# Nanobody mutations at the surface of a Carnobacterium HMA domain

A proline, its rigid ring set in a loop between a helix and a strand, marks the surface considered here. The target is an HMA domain-containing protein from Carnobacterium, and the binder is a nanobody (VHH). All structures and binding outcomes below are computational predictions, and none comes from an assay.

Target sequence: MSKVLFQIEPLECAGCAQKIANQVNTLKGIDFVKVFPQLGKILISFDSKKLSLSKVEETILQTGHPIYSKITA

Starting nanobody: QVQLQESGGGLVQAGGSLRLSCTTSGFTEGLIADSWFRQAPGEEREFVGAINIAVGRPYYADSVKGRFTISRDNAKNTFYLQMNSLKTEDTAVYYCAAVKRQSGSSSSSPYDIYWGQGTQVTVSS

Predicted complex (target, then binder):
């Protein structure tokens, strides 16, 4: 499993975090998604054999949240 | 409803530079981000980078960070991809894309992505 931590703008609405998590969880190969709304961080664990990081990045963009940075492990 | 037109593609030698342009037109209210993707023959489409329109903050894929720069000219409704230190693996069709908030709908997909037609970039050794 590969892990990535994305930085976006901090989220003020409670439903915004759930919307991001729901959209990411539609992707085949996601292990888990944790959203830290006050910090604007999204932690994702995924199977890189099934799901490219590029597709994860595209999916986050589609939620309306441009990515500021990432840290991969 | 939003039209995107890429330009500036072409043939360039490795180590060279090229600047792509993407002009947006049509109903642009609700645009949130402009982005670049690329696709080489037989490969999946790859995210290259994006820029948040309101903040003007660019974000890059690891494969291009430090070599490519995204910028936007709001007066011309155009955004750019400056590609430096080009490598043969950068050879691809480059697409610009725009993310727009869907007006008046609360469906499961509240945002749409609009795509340009693509411009070929070929980097020769």
């Amino acid at each position: 499993m590969s892990k990535v931590l994305f930085q976006i703008e901090p989220l003020e609405c409670a439903g915004c975090a759930q919307k991001i998590a729901n959209q990411v969880n539609t992707l085949k190969g996601i292990d888990f998604v944790k959203v830290f709304p006050q910090l604007g961080k999204i932690l994702i664990s995924f199977d890189s054999k099934k799901l490219s990081l590029s597709k994860v990045e595209e999916t986050i963009l589609q939620t309306g949240h441009p990515i500021y940075s990432k840290i991969t492990a | 409803q939003v039209q995107l037109q890429e330009s500036g593609g072409g043939l360039v030698q490795a180590g060279g530079s090229l600047r792509l342009s993407c002009t947006t037109s049509g109903f642009t209210e609700g645009l949130i981000a402009d982005s670049w993707f690329r696709q080489a023959p037989g490969e999946e489409r790859e995210f290259v980078g994006a820029i948040n329109i309101a903040v003007g903050r660019p974000y890059y894929a690891d494969s291009v960070k430090g070599r490519f720069t995204i910028s936007r000219d709001n007066a011309k409704n155009t955004f750019y991809l400056q590609m430096n230190s080009l490598k043969t693996e950068d050879t691809a069709v480059y697409y610009c894309a725009a993310v727009k908030r869907q007006s008046g709908s609360s469906s499961s997909s509240p945002y749409d992505i609009y795509w340009g037609q693509g411009t070929q970039v070929t980097v020769s050794s």

Numbering runs sequentially along each chain and follows no antibody scheme. Each design adds one nanobody mutation to the working design, meaning the best sequence so far.

## 1. N52→D

Under N52→D in CDR2, predicted affinity for the target goes down. Neither the starting nanobody nor this variant can be placed reliably on the target, so contacts cannot explain the difference.

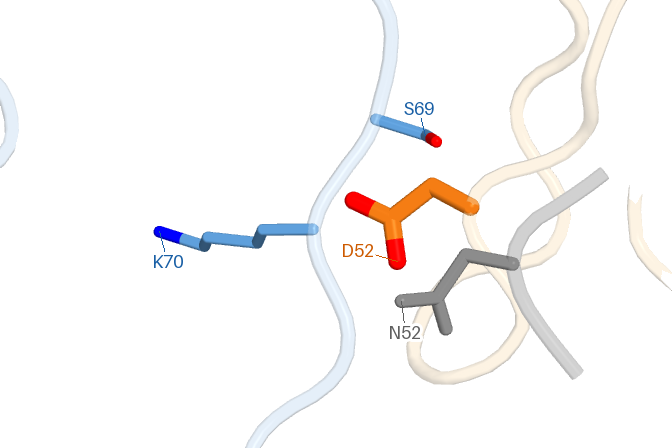
N52→D near target S69 and K70, with the old binder laid onto the new pose (old side chain gray, new one orange, target residues blue). These views use one predicted model apiece and draw its polar contacts as dashes; the discussion ignores those that don't recur across predictions.

## 2. I32→V

The I32→V variant's modelled grip is looser than before. Valine shortens this CDR1 side chain by one carbon, but without a dependable pose the loss cannot be traced to a contact.

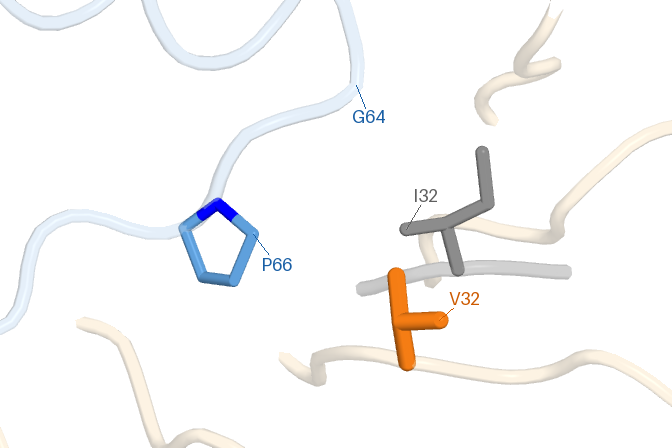
I32→V beside target G64 and P66.

## 3. I32→S

For I32→S, the prediction in short is worse binding. Serine replaces a branched hydrocarbon with a small polar group, and the binding geometry remains uncertain. The starting sequence is still the working design.

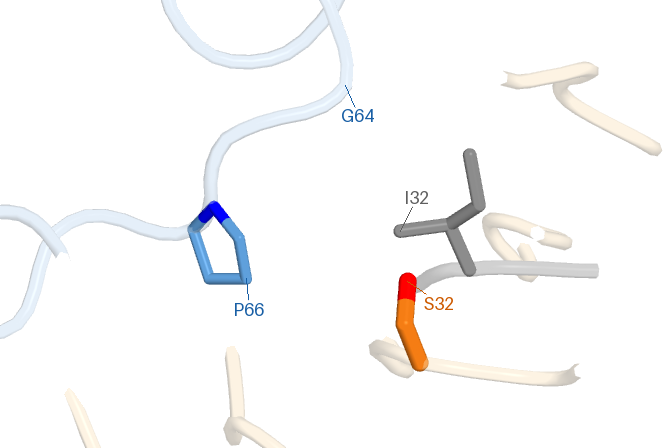
I32→S beside target G64 and P66.

## 4. P110→E

Relative to the working design, computed binding improves greatly with P110→E, and the mutation is carried forward. The nanobody now adopts a defined pose, although E110, in CDR3, makes no consistent target contact. The benefit may be indirect: proline restricts the backbone, and replacing it could let the loop take a more suitable shape.

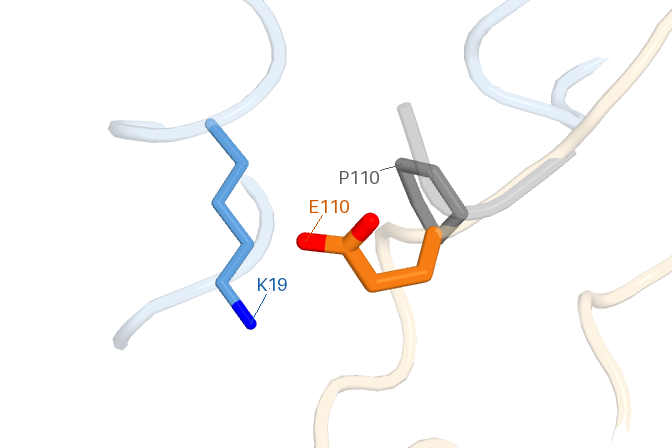
P110→E with target K19.

## 5. N52→D

Taken on its own in the E110 background, N52→D is predicted to disfavor binding strongly. Binder N52 rests against target P66, whereas the aspartate variant has no well-defined pose. The two side chains are similar in size, which suggests a cost for placing a charge against the nonpolar ring.

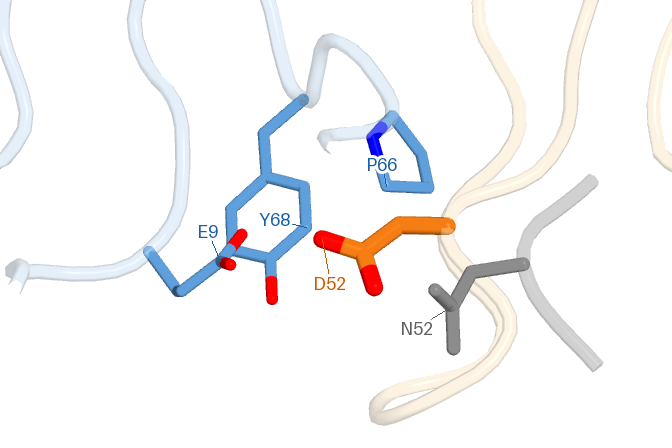
N52→D laid onto the earlier design's pose, with target E9, P66 and Y68.

## 6. S108→I

When S108→I enters the working design, predicted binding declines sharply. This CDR3 serine only grazes target C13, C16 and K19, and with isoleucine the placement becomes uncertain. A bulky, branched group may crowd this edge of the interface or distort the loop.

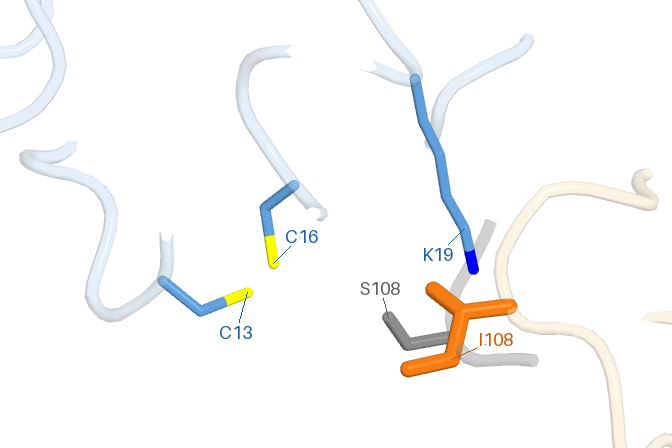
S108→I near target C13, C16 and K19.

## 7. A33→L

Under A33→L in CDR1, computed affinity holds about steady. Leucine keeps alanine's contact with target P66 and also reaches target L61. Binder F47 gains contact with L61 too, while binder F37 and V99 lose theirs. Packing seems to be redistributed without net benefit, and alanine stays.

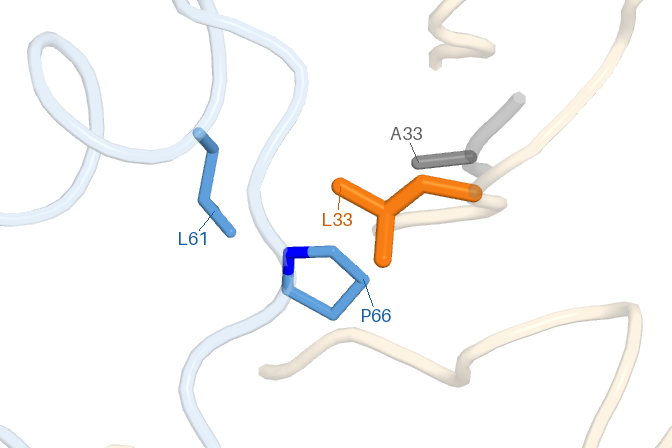
A33→L with target L61 and P66.

## 8. Y111→R

The Y111→R variant's predicted grip is tighter than before, and it becomes the working design. Like tyrosine, this CDR3 arginine lies against target T63 and G64, but it adds a hydrogen bond to the G64 backbone. Binder S109 also gains a hydrogen bond to target K19. A long, flexible donor plausibly suits the backbone left accessible by glycine.

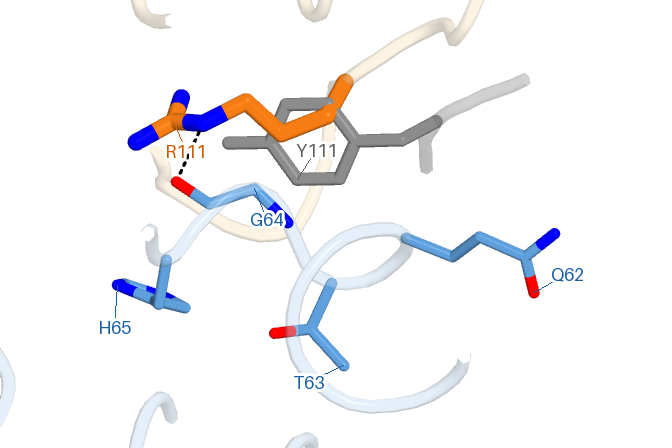
Y111→R beside target Q62, T63, G64 and H65.

## 9. Y59→N

In brief, Y59→N is expected to weaken binding. The CDR2 tyrosine lies across target E57 and I67 through K70, hydrogen bonding to E57 and K70. Asparagine touches only target Y68 and S69.

Elsewhere, binder D62 loses its salt bridge to target K70, and binder S109 its bond to target K19. Binder V55 gains contact with target Y68, and the backbone of binder Y60 bonds to K70, but these apparently cannot replace tyrosine's broad ring and distant hydroxyl.

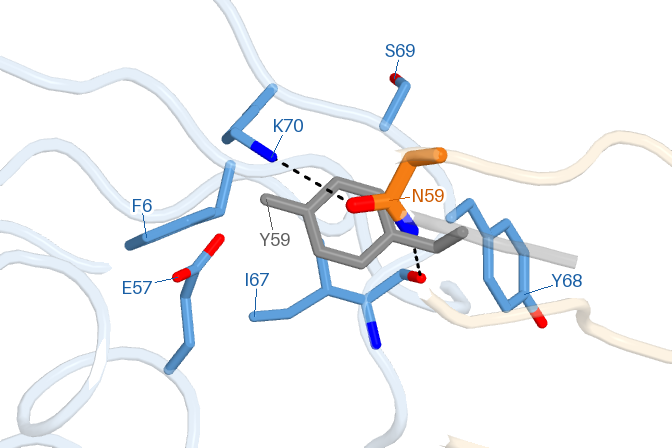
Y59→N with target F6, E57 and I67 through K70.

## 10. V99→F

Compared with the working design, modelled binding deteriorates severely with V99→F. The CDR3 valine nestles against target L61 and G64, while the variant cannot be positioned with confidence. Both residues are hydrophobic, so the ring's size or shape is the likelier problem.

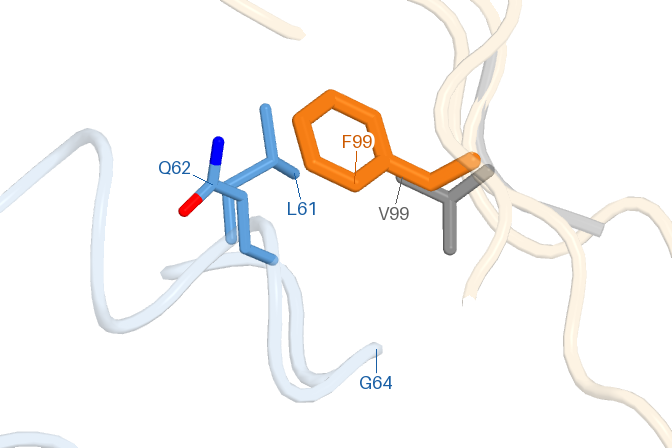
V99→F laid onto the earlier design's pose, with target L61, Q62 and G64.

## 11. S35→F

By itself, S35→F appears strongly unfavorable to binding in the model. This CDR1 serine only brushes target L61, and phenylalanine leaves the complex without a reliable pose. A light contact need not mean there is room for an aromatic ring.

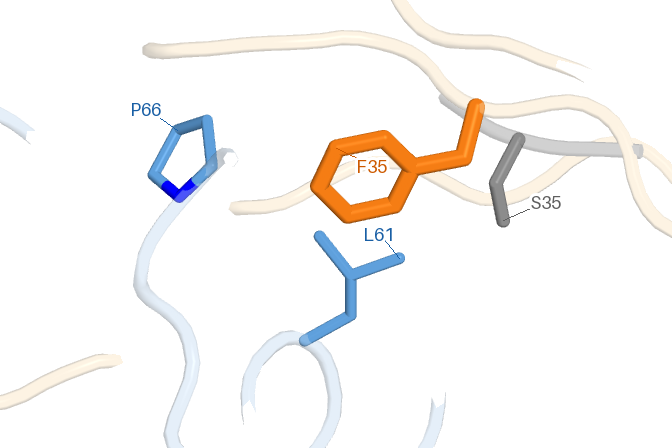
S35→F near target L61 and P66.

## 12. I32→F

When I32→F is introduced, predicted binding falls steeply. Binder I32 sits against target P66 in the working design, and no dependable arrangement emerges with phenylalanine. The larger, flatter side chain may fit poorly beside the proline.

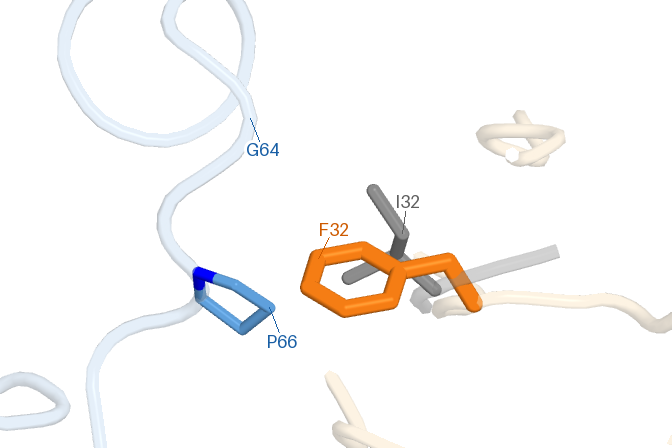
I32→F laid onto the earlier design's pose, with target G64 and P66.

## 13. S109→T

Under S109→T in CDR3, expected affinity drops. Serine touches and hydrogen bonds to target K19, whereas threonine contacts target C16 instead. Threonine still has a hydroxyl, so its extra methyl may redirect the side chain or shift the loop.

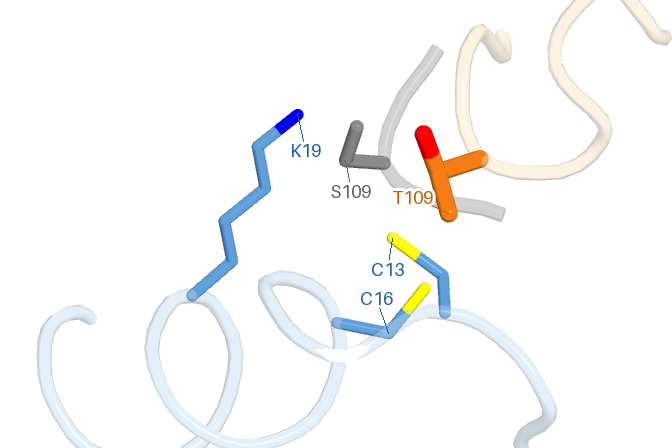
S109→T near target C13, C16 and K19, with the old binder laid onto the new pose.

## 14. S109→D

The S109→D variant's computed hold is looser than the working design's. Aspartate could in principle pair with target K19, yet it too gives up that partner for target C16. Both replacements suggest that serine's small size suits the local geometry.

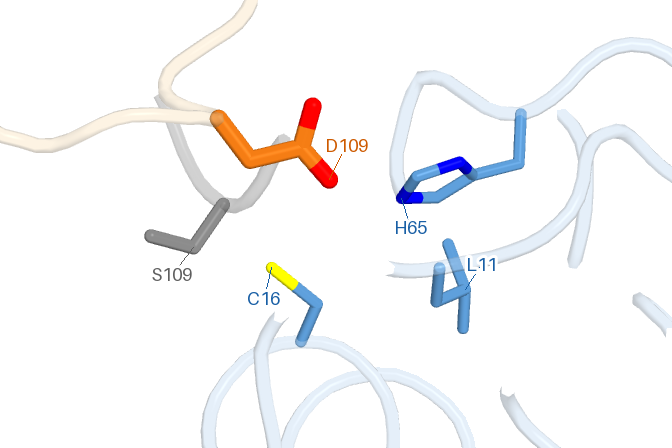
S109→D near target L11, C16 and H65, with the old binder laid onto the new pose.

## 15. N52→M

For N52→M, the prediction is poorer binding. Methionine preserves asparagine's contacts with target P66 and Y68. Binder R57 gains a hydrogen bond to the Y68 backbone, while binder S109 loses its bond to target K19. Together with the aspartate results, this suggests a preference for a compact, neutral, polar side chain.

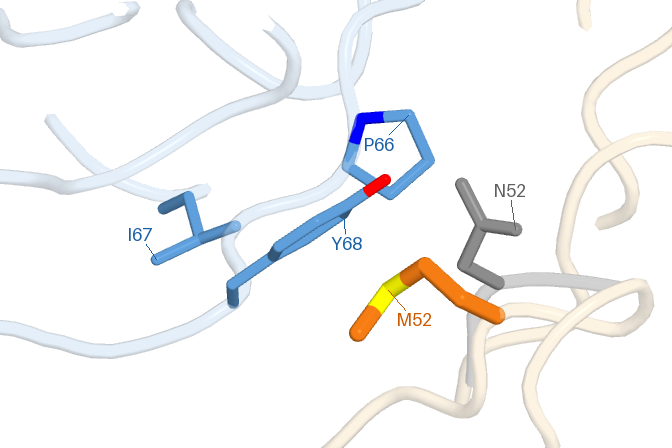
N52→M beside target P66, I67 and Y68.

## 16. S35→R

Relative to the working design, predicted binding deteriorates greatly with S35→R. Serine's glancing contact with target L61 gives way to an uncertain pose. Arginine and phenylalanine differ chemically yet fare alike here, pointing to limited space.

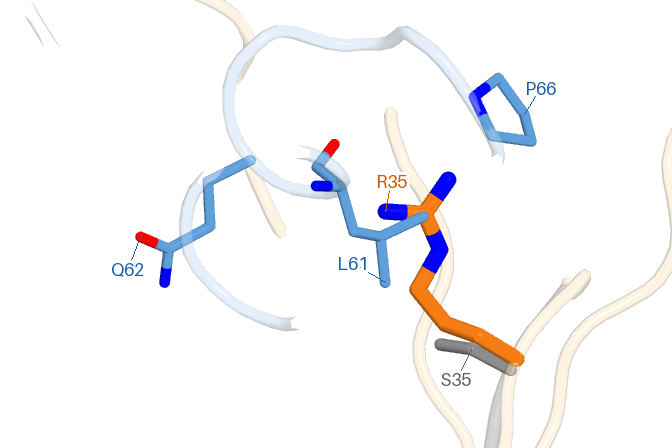
S35→R laid onto the earlier design's pose, with target L61, Q62 and P66.

## 17. L31→I

Taken alone, L31→I is computed to disfavor binding heavily. Neither residue at this CDR1 position touches the target consistently. Binder V55 gains contact with target Y68 and binder S109 loses its bond to target K19, but these shifts do not readily explain so large an effect. Branching nearer the backbone may alter the loop's shape.

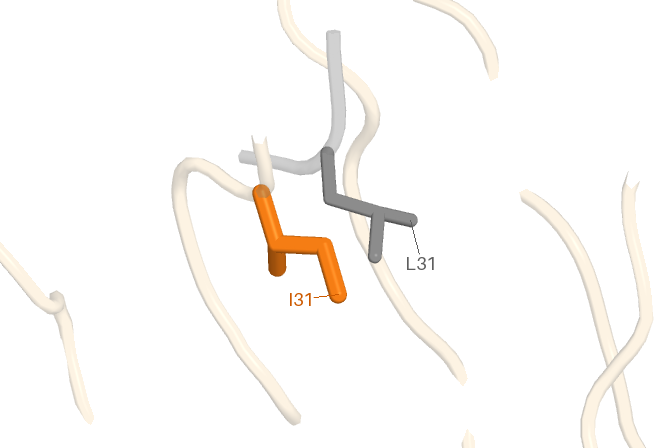
L31→I, with no target residue close enough to be drawn.

## 18. D112→H

When D112→H is introduced, predicted binding improves, and the mutation joins the working design. Neither side chain at this CDR3 position holds a target contact, though framework E44 of the binder gains a hydrogen bond to target S52. The effect is presumably indirect, perhaps because removing a negative charge adjusts the loop or the nanobody's seating.

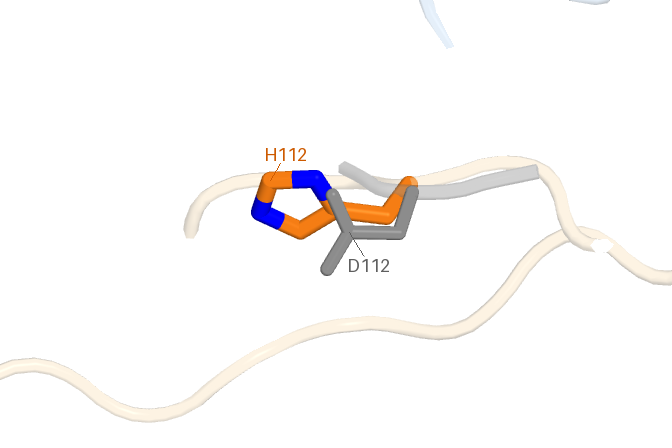
D112→H, with no target residue close enough to be drawn.

## 19. I32→F

Under I32→F, now in the H112 background, predicted affinity goes down sharply. Phenylalanine touches target G64, H65 and P66, where isoleucine touches only P66, so lost contacts do not explain the result. With smaller replacements also unfavorable in the starting sequence, isoleucine's size and shape appear to matter, and it stays.

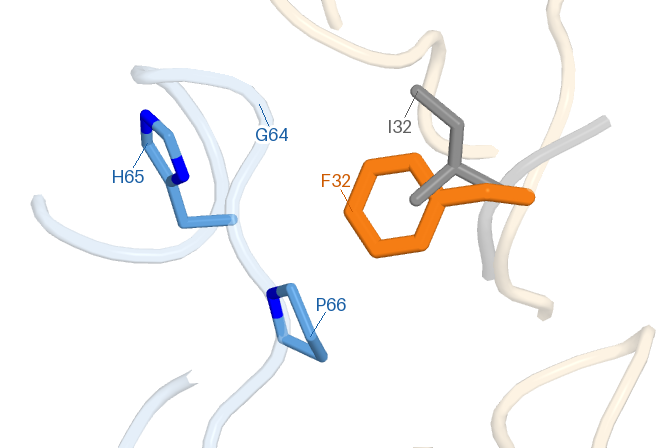
I32→F beside target G64, H65 and P66.

## The best design and what the target favors

The best design carries P110→E, Y111→R and D112→H. It is predicted to bind far better than the starting nanobody, with a confidently modelled interface.

Final sequence: QVQLQESGGGLVQAGGSLRLSCTTSGFTEGLIADSWFRQAPGEEREFVGAINIAVGRPYYADSVKGRFTISRDNAKNTFYLQMNSLKTEDTAVYYCAAVKRQSGSSSSSERHIYWGQGTQVTVSS

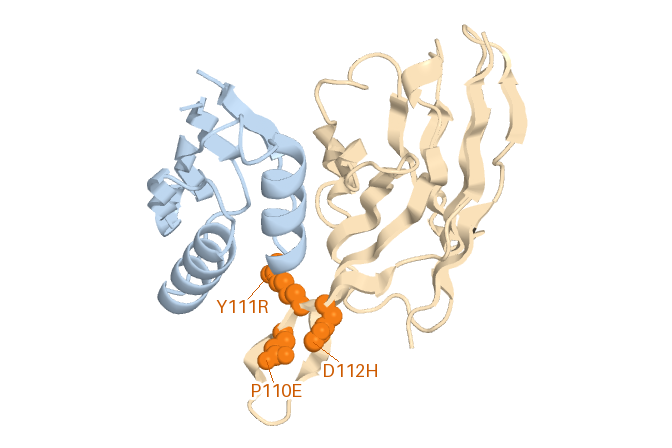
The whole final complex, with the target pale blue, the binder pale orange and side chains that differ from the start as orange spheres.

The predictions favor modestly sized side chains around target P66: hydrophobic I32 and A33 and the neutral amide N52 on the binder, with leucine tolerated at 33. N52 also hydrogen bonds to target Y68, against which binder R57 rests. Target L61 is covered by hydrophobic binder residues F37, V99 and I113.

Polar interactions surround this patch. Tyrosine is favored at binder position 59, where it spans target E57 and K70. Arginine is favored at 111, where it now forms a salt bridge with target E9 and hydrogen bonds to target H65 and the G64 backbone. In the binder framework, R45 and D62 form salt bridges with target E58 and K70, respectively, while E44 and the F47 backbone hydrogen bond to target S52 and S54.

Binder positions without steady contacts matter too: the predictions prefer leucine at 31, glutamate over proline at 110 and histidine over aspartate at 112. They disfavor bulk at 35, 99 and 108, aspartate or methionine at 52, threonine or aspartate at 109, and both the smaller and larger replacements tried for I32.